# Reading the interface of a minibinder and a ParB/Sulfiredoxin domain

An arginine reaches out from a loop just beyond a short helix, offering a binder both a positive charge and a long flank to rest against. It belongs to our target, a ParB/Sulfiredoxin domain-containing protein from Actinomycetota, which we approach with a 63-residue, three-helix minibinder.

Target sequence: MDDQGRFGLETALAAAERDELAVWVGDFLASAGSDNEVLGAALAQRPHWWVGPLELELSDLERLAGPEDDALCAVDDEEWEDDIDSMEDSLGDGWAPPPLLVQYDGGRLLLQDGNHRYEAMVRAGERRGWGIVYFDVEADRDRFVADHGVSGHVPTNG

Starting binder: MISIDEAKKIAKEYLEKVGEKKSKDVESFFAYVLTFLREVNTLEELEELIKEAYEATKEQLEK

The two are predicted to dock like this:
């Protein structure tokens, strides 16, 4: 099974049902689909609390870096645009991508993985996208759940 | 406690000084810094974290 079949919305939802979201995220970050094993290793060094997958307003998410940071963009503009175009086409064909990985901190939602998927969703005109939110403090997770009407389990409306 | 915005600014300045690379690993670099930022209380600790984040991610930048 290729990484696209192992890592998508449906498998993330299944992992959440089994209380295995943290494991799923670690495996995804190490996979070819994300190729972000450094982040996965960093997350494993500390306890975290998890909510999702759930639909998030894309405009609420803050990107850490992107093409607008020309001096810091990790890929050239052509490669970036090609990747985005490819993902946009896949979304149009009904692709259910892996949820965005989002860190909650002080009321802010920080996009930690999925910068290309995020851009493709925005260009496709989507207002909301699926994300997994993690918290460095349990009280913040509990407050988030109370504020957003979620139980810390995967919403059934997917 | 150092704010996310201040930490990003200082991390960006560090990356520009050391000859930044354009890759998804710049995203990984910032994510690493923010993963541990809550534990940082001084500017010296932040600079050490940023250096650690750069060393952790630079191998990916070279691929």
């Amino acid at each position: 099974m290729d990484d696209q079949g192992r890592f998508g919305l449906e498998t993330a939802l299944a992992a959440a049902e089994r209380d295995e979201l943290a494991v799923w995220v670690g495996d995804f970050l190490a996979s070819a689909g994300s190729d972000n094993e450094v982040l996965g290793a960093a997350l494993a060094q500390r306890p975290h609390w998890w909510v999702g997958p759930l639909e998030l307003e894309l405009s609420d998410l803050e990107r850490l870096a992107g093409p607008e940071d020309d001096a810091l963009c990790a890929v050239d503009d052509e490669e970036w645009e090609d990747d985005i175009d490819s993902m946009e086409d896949s979304l149009g064909d009904g692709w259910a991508p892996p949820p965005l990985l989002v860190q909650y901190d002080g009321g802010r939602l920080l996009l930690q993985d999925g910068n290309h998927r995020y851009e493709a969703m925005v260009r496709a005109g989507e207002r909301r996208g699926w994300g997994i939110v993690y918290f460095d403090v349990e009280a913040d997770r509990d407050r988030f759940v109370a504020d957003h009407g979620v139980s810390g389990h995967v919403p059934t409306n997917g | 406690m150092i704010s996310i915005d201040e930490a990003k600014k200082i991390a960006k300045e560090y990356l520009e000084k050391v000859g930044e690379k354009k890759s998804k690993d710049v995203e990984s670099f910032f994510a690493y810094v923010l993963t541990f930022l809550r534990e940082v209380n001084t500017l010296e600790e932040l600079e050490e974290l940023i250096k650690e984040a750069y060393e952790a991610t630079k191998e990916q930048l070279e691929k």

The arginine is the target's R46, and the helix before it displays V38, L39 and A42. The site also takes in strand residues such as Q103 and Q112, and loops bearing L64, L72 and several aspartates. The binder lays its second helix across this surface, with the first and third helices touching the edges.

Nothing here is measured in a lab: every structure and every outcome is computed. Each variant is compared with the reference, the best design so far, and substitutions always refer to the binder.

## 1. L34P

L34P is predicted to weaken binding. In the second helix, L34 only grazes the target's Q103, L110 and Q112, yet the proline variant has no reliably placed complex. Proline lacks a backbone NH and tends to bend helices, so it may disturb the segment carrying much of the interface.

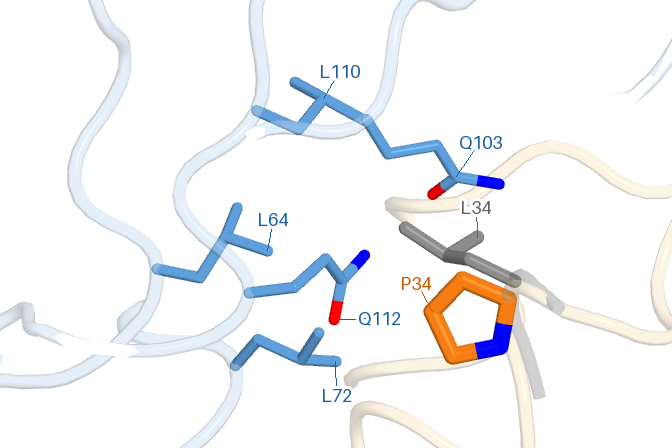
L34P near target L64, L72, Q103, L110 and Q112, with the old side chain in gray, the new one in orange and target residues in blue. In every panel, a dashed line is a polar contact in that particular model; the discussion ignores those that don't recur across predictions.

## 2. I10L

I10L leaves predicted binding about the same. Neither isomer keeps a contact with the target from this first-helix position, and the exchange preserves size and hydrophobicity. Packing of binder K24 on target D35 and of binder T57 on target V38 drops away at no evident cost. The reference stays.

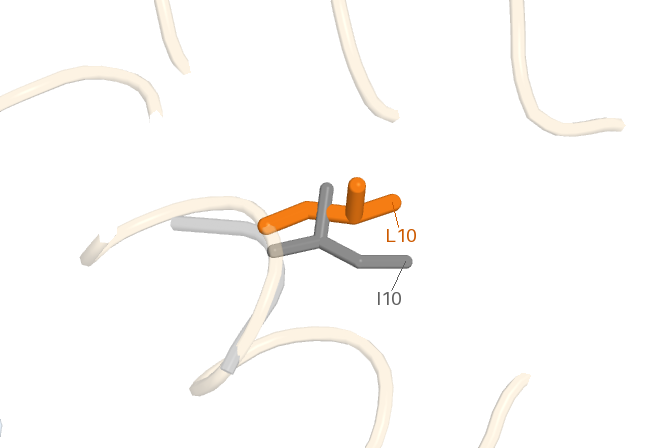
I10L, with no target residue close enough to be drawn.

## 3. E27G and A31L

Together, E27G and A31L are strongly disfavored by the calculation. In the reference, E27 lies against target N115 and A31 against target L39; the variant cannot be positioned with confidence. Glycine may loosen the second helix, and leucine may crowd a space suited to a methyl group, but we cannot separate the effects.

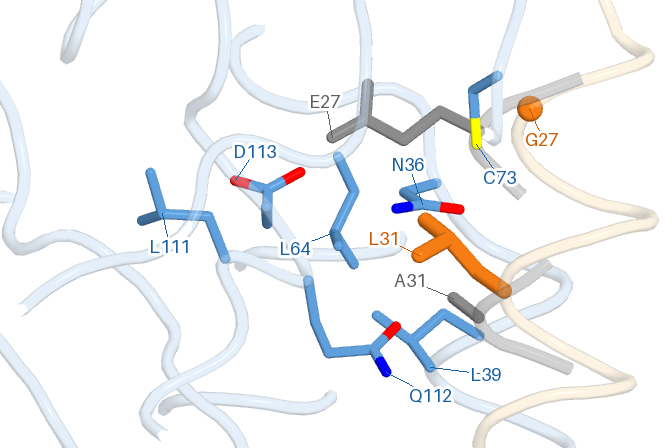
E27G and A31L among target N36, L39, L64, C73, L111, Q112 and D113.

## 4. E39N

E39N is predicted to destabilize the complex. The second-helix glutamate both packs against target R46 and forms a salt bridge with it, whereas the asparagine variant yields no dependable arrangement. Asparagine is shorter, neutral and less comfortable in a helix, so this result alone does not show which property matters.

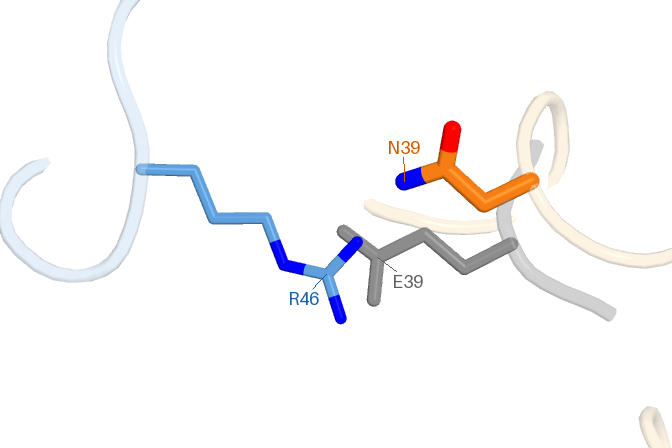
E39N beside target R46.

## 5. A56Y

The calculation is essentially indifferent to A56Y. On the third helix, alanine just brushes target V38, while tyrosine packs on both V38 and A41. Binder E27 and S28 also gain packing, on target A65 and V38 respectively. Added contact does not guarantee a predicted gain, and alanine is retained.

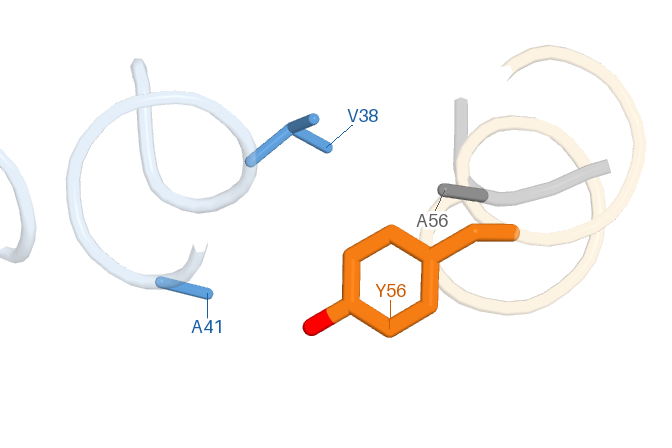
A56Y next to target V38 and A41.

## 6. L34G

With L34G, the binder is predicted to bind worse. Leucine's light touch on target Q103, L110 and Q112 gives way to an uncertain pose. Glycine, like proline, is a poor helix former, and both remove leucine's bulk, so either helix support or space filling could be at stake.

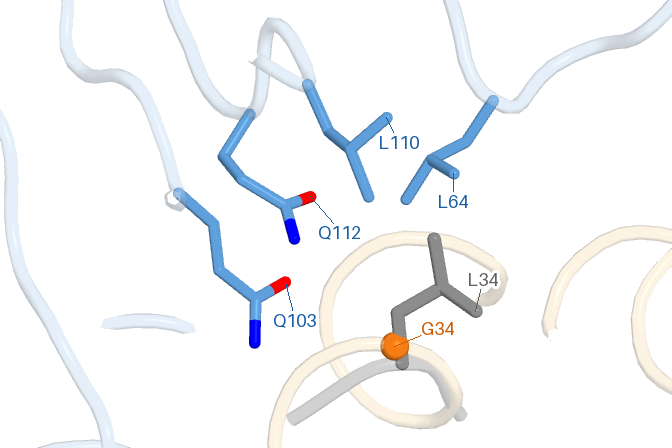
L34G facing target L64, Q103, L110 and Q112.

## 7. K12Y and L34Q

The pair K12Y and L34Q is disfavored by the calculation. K12, on the first helix, originally rests on target L72, and L34 skims the target's strands; the new complex is too uncertain to read. Glutamine suits helices, which hints that position 34 needs hydrophobicity too, although the tyrosine could equally be responsible.

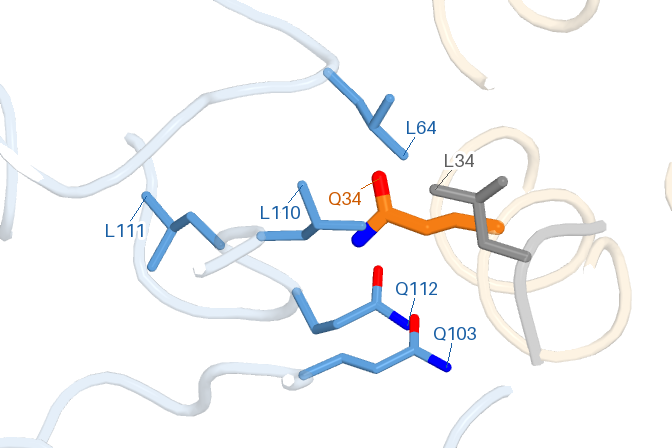
L34Q near target L64, Q103, L110, L111 and Q112.

## 8. I10L and D25A

Combining I10L with D25A is predicted to strengthen binding. Neither position holds a steady target contact, before or after. Elsewhere, binder K8 gains a salt bridge to target E62, though it also nears the like-charged R108, and binder S23 settles against target W80. Binder K24 and Q60 lose some packing.

Since I10L alone made little difference, D25A is the likelier cause, perhaps helped by its partner. Alanine may steady the second helix, and it removes a negative charge from a binder facing an acidic target. Both substitutions enter the reference.

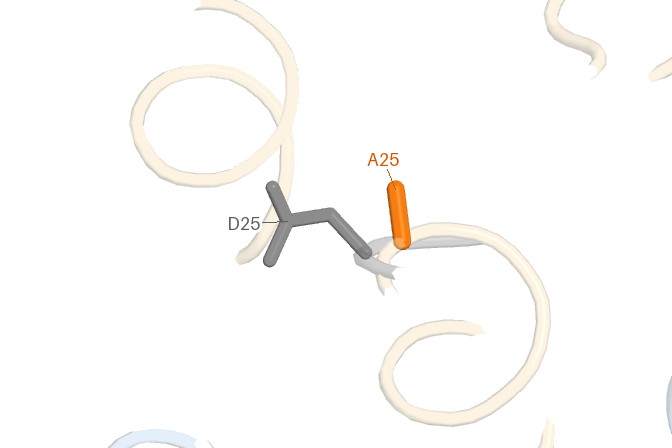
D25A, with no target residue near enough to be shown.

## 9. F36N and E39L

F36N with E39L is favored by the calculation. On the second helix, F36 had packed on target A42, Q45 and R46; the asparagine instead hydrogen-bonds to R46. Leucine at position 39 gives up the salt bridge but still packs on that arginine. Nearby, binder F30 and L34 gain packing on target C73 and L64, and binder T35 shifts from target A42 to target L39.

The salt bridge is therefore dispensable in this setting. A polar partner for the arginine's tip and a nonpolar one for its flank may suit it, though neither substitution earns the credit alone. Both are carried forward.

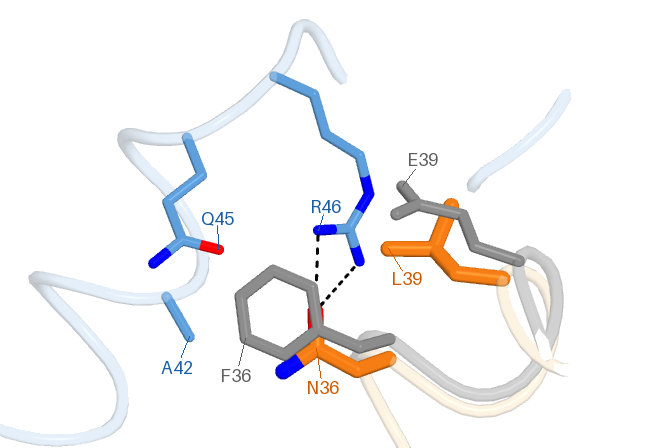
F36N and E39L alongside target A42, Q45 and R46.

## 10. T35W

T35W is predicted to weaken binding severely. Midway along the second helix, threonine packs on target L39 and hydrogen-bonds to Y134, with a backbone hydrogen bond to R46 as well. No trustworthy pose emerges with tryptophan, whose double ring is probably too large for this closely surrounded spot.

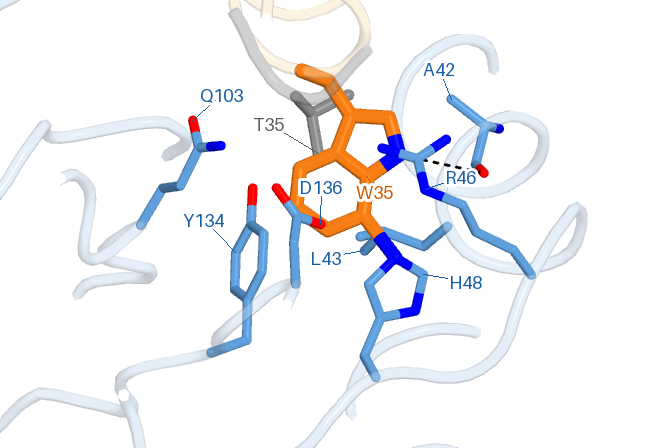
T35W amid target A42, L43, R46, H48, Q103, Y134 and D136.

## 11. T57V

The T57V variant is predicted to bind better. Both residues pack on target V38 from the third helix, and the only other change is lost packing between binder L15 and target C73. Valine keeps threonine's branched shape but trades a hydroxyl for a methyl, plausibly a better match for a nonpolar neighbor. This becomes the reference.

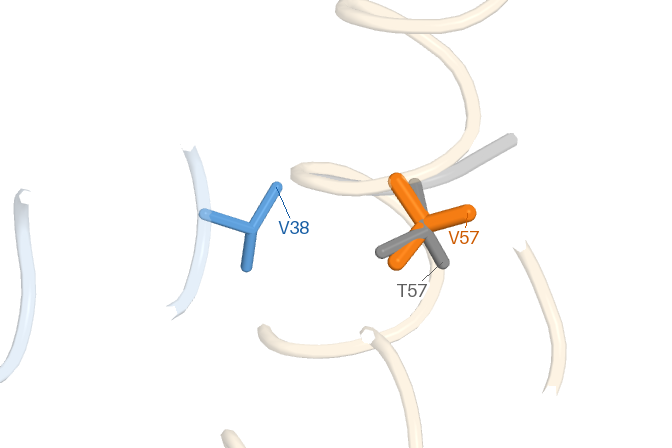
T57V against target V38.

## 12. K24G

K24G is predicted to destabilize the complex. Near the start of the second helix, lysine hydrogen-bonds to the backbone of target S34, packs on D35 and H116, and forms a salt bridge with D113. Glycine keeps none of these contacts. The loss of a long, positive side chain from an acidic patch probably explains the result, possibly along with a looser helix.

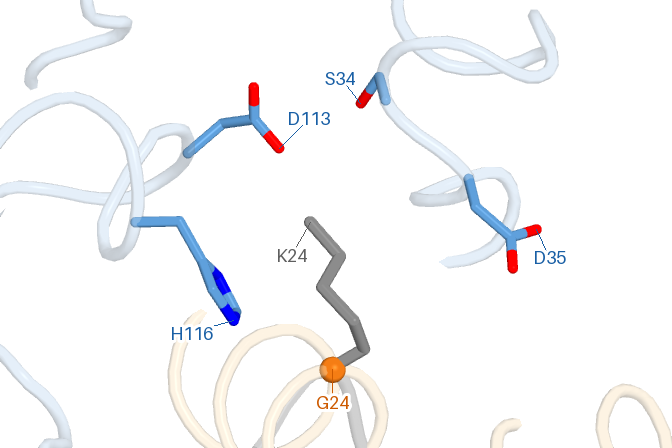
K24G near target S34, D35, D113 and H116.

## 13. A56L

The calculation favors A56L. Alanine in the current reference already packs on target V38, and leucine does so with more nonpolar surface. Binder Q60 gains a hydrogen bond to the backbone of target E37, binder Y32 gains one to Q45, and binder T35 returns to A42. The links from binder K24 to target D113 and from binder T35 to target Q112 are lost.

Leucine may seat the third helix more snugly than tyrosine did, although tyrosine was tested in an earlier background. L56 joins the reference.

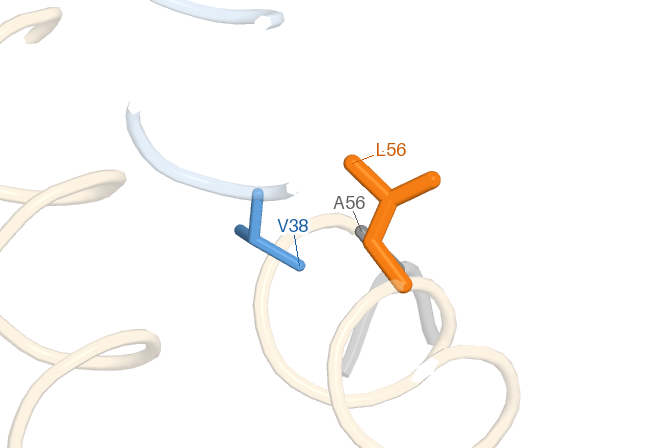
A56L beside target V38.

## 14. L39A

L39A is predicted to bind worse. The local contacts do not explain this: the binder's leucine now hardly reaches target R46, while alanine packs on it. Farther away, binder Q60 loses hydrogen bonds to the backbone of target D35 and E37, and binder K21 loses its backbone pairing with D76. Leucine may help set the overall pose, so it stays.

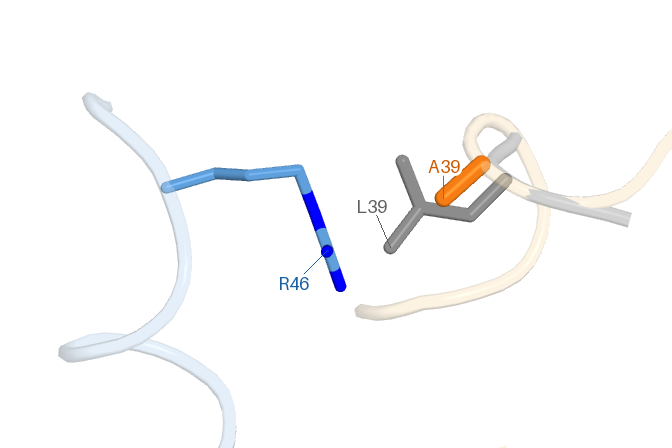
L39A next to target R46.

## 15. K12E and E27R

K12E with E27R is predicted to destabilize the complex greatly. K12 had packed on target L72 and C73 and hydrogen-bonded to the L72 backbone; glutamate scarcely meets L72. E27 had packed on target Q112 and D113 and hydrogen-bonded to G114 and N115, despite sharing the charge of D113. Arginine instead packs on C73 and forms a salt bridge with D113.

That attractive charge pair comes with the loss of the hydrogen-bond network, and the first helix also loses salt bridges to target R108 and E62. Either substitution could drive the decline.

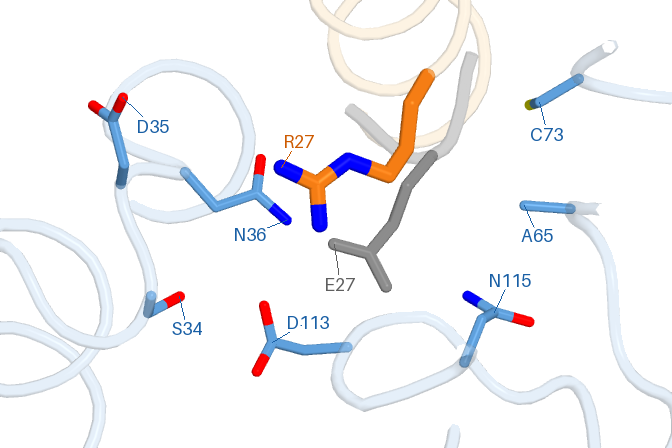
E27R among target S34, D35, N36, A65, C73, D113 and N115.

## 16. T35E

T35E is disfavored by the calculation. Glutamate preserves threonine's contacts with target A42, R46 and Y134, and adds packing on L39, L43 and H48, a hydrogen bond to H48 and a salt bridge to R46. However, it brings a negative charge close to target D136. Repulsion and the cost of burying a carboxylate may outweigh the additions. As with tryptophan, the small, neutral threonine fares better.

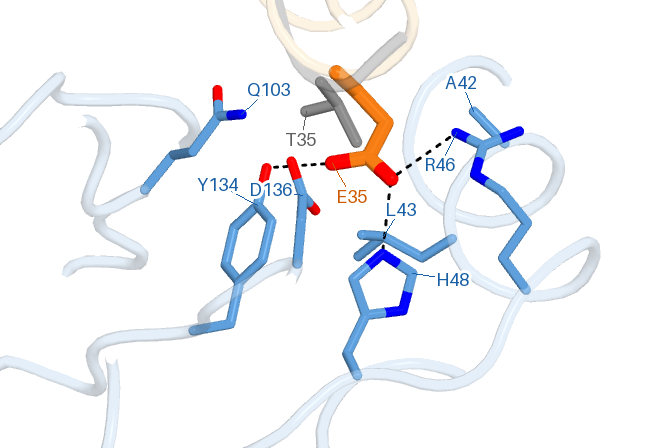
T35E surrounded by target A42, L43, R46, H48, Q103, Y134 and D136.

## 17. L56D

Predicted binding weakens sharply with L56D. Aspartate still touches target V38, but it places a charge against a hydrocarbon side chain that cannot compensate for the water displaced. Binder Q60 loses its bond to the target E37 backbone and binder T35 leaves A42, while the contacts lost on introducing leucine return. The likely lesson is that the chemistry of a contact matters more than its presence.

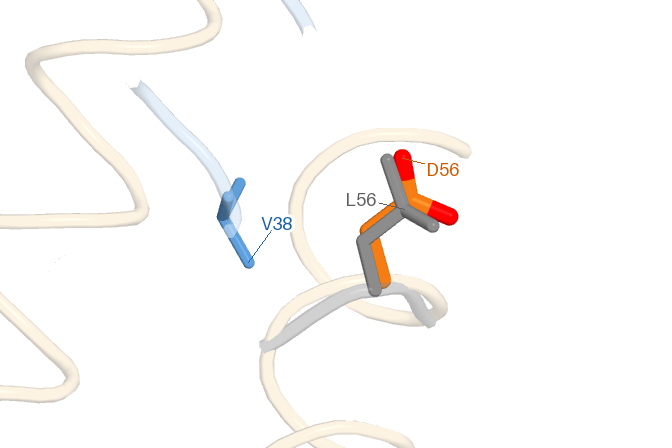
L56D against target V38.

## 18. R38L and Q60N

R38L plus Q60N is predicted to bind far worse. On the second helix, leucine keeps the arginine's packing on target D136 but offers that acid no positive charge. On the third, Q60 had hydrogen-bonded to the backbone of target D35, E37 and V38, whereas the shorter asparagine only brushes E37 and V38. Binder K8, K21 and S23 lose contacts too. Lost reach at position 60 is a plausible cause, but R38L may contribute.

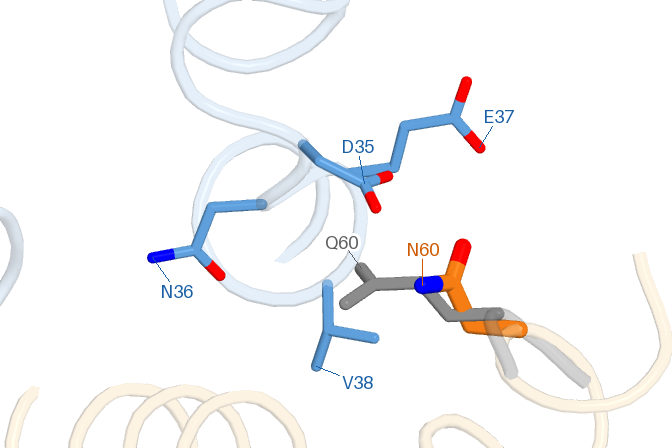
Q60N near target D35, N36, E37 and V38.

## What this target asks of a binder

The best design is variant 13, which carries I10L, D25A, F36N, E39L, A56L and T57V. It is predicted to bind far better than the starting binder, with a confidently modelled interface.

Final binder: MISIDEAKKLAKEYLEKVGEKKSKAVESFFAYVLTNLRLVNTLEELEELIKEAYELVKEQLEK

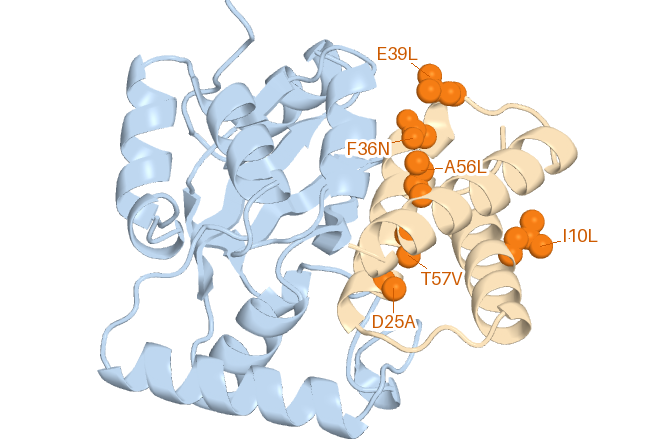
The whole final complex, with the target in pale blue, the binder in pale orange and side chains that differ from the start as orange spheres.

The predictions favor an intact second helix as the core of the interface. Binder F30 and L34 supply nonpolar bulk against target L64, A31 fits against target L39, and the small, neutral T35 hydrogen-bonds to target Y134. Near target R46, the binder's N36 and L39 are favored as a pair, though neither keeps a firm contact in the final model. Alanine is preferred to aspartate at binder position 25, apparently indirectly.

Around target V38, the calculation favors aliphatic side chains, leucine at binder position 56 and valine at 57. The polar anchors are long: binder K24 reaches target S34, E27 reaches G114 and N115, K12 reaches L72, and Q60 reaches the backbone from D35 to V38. Of these, only K24 is tested alone. Binder I4, D5 and K8 hold the edge around target R108 and E62, but are never varied.

The predictions argue against proline or glycine at the second-helix positions tested, bulk or negative charge at binder position 35, shorter side chains at 39 and an acid at 56. They also caution against giving up well-placed hydrogen bonds for the sake of a new salt bridge.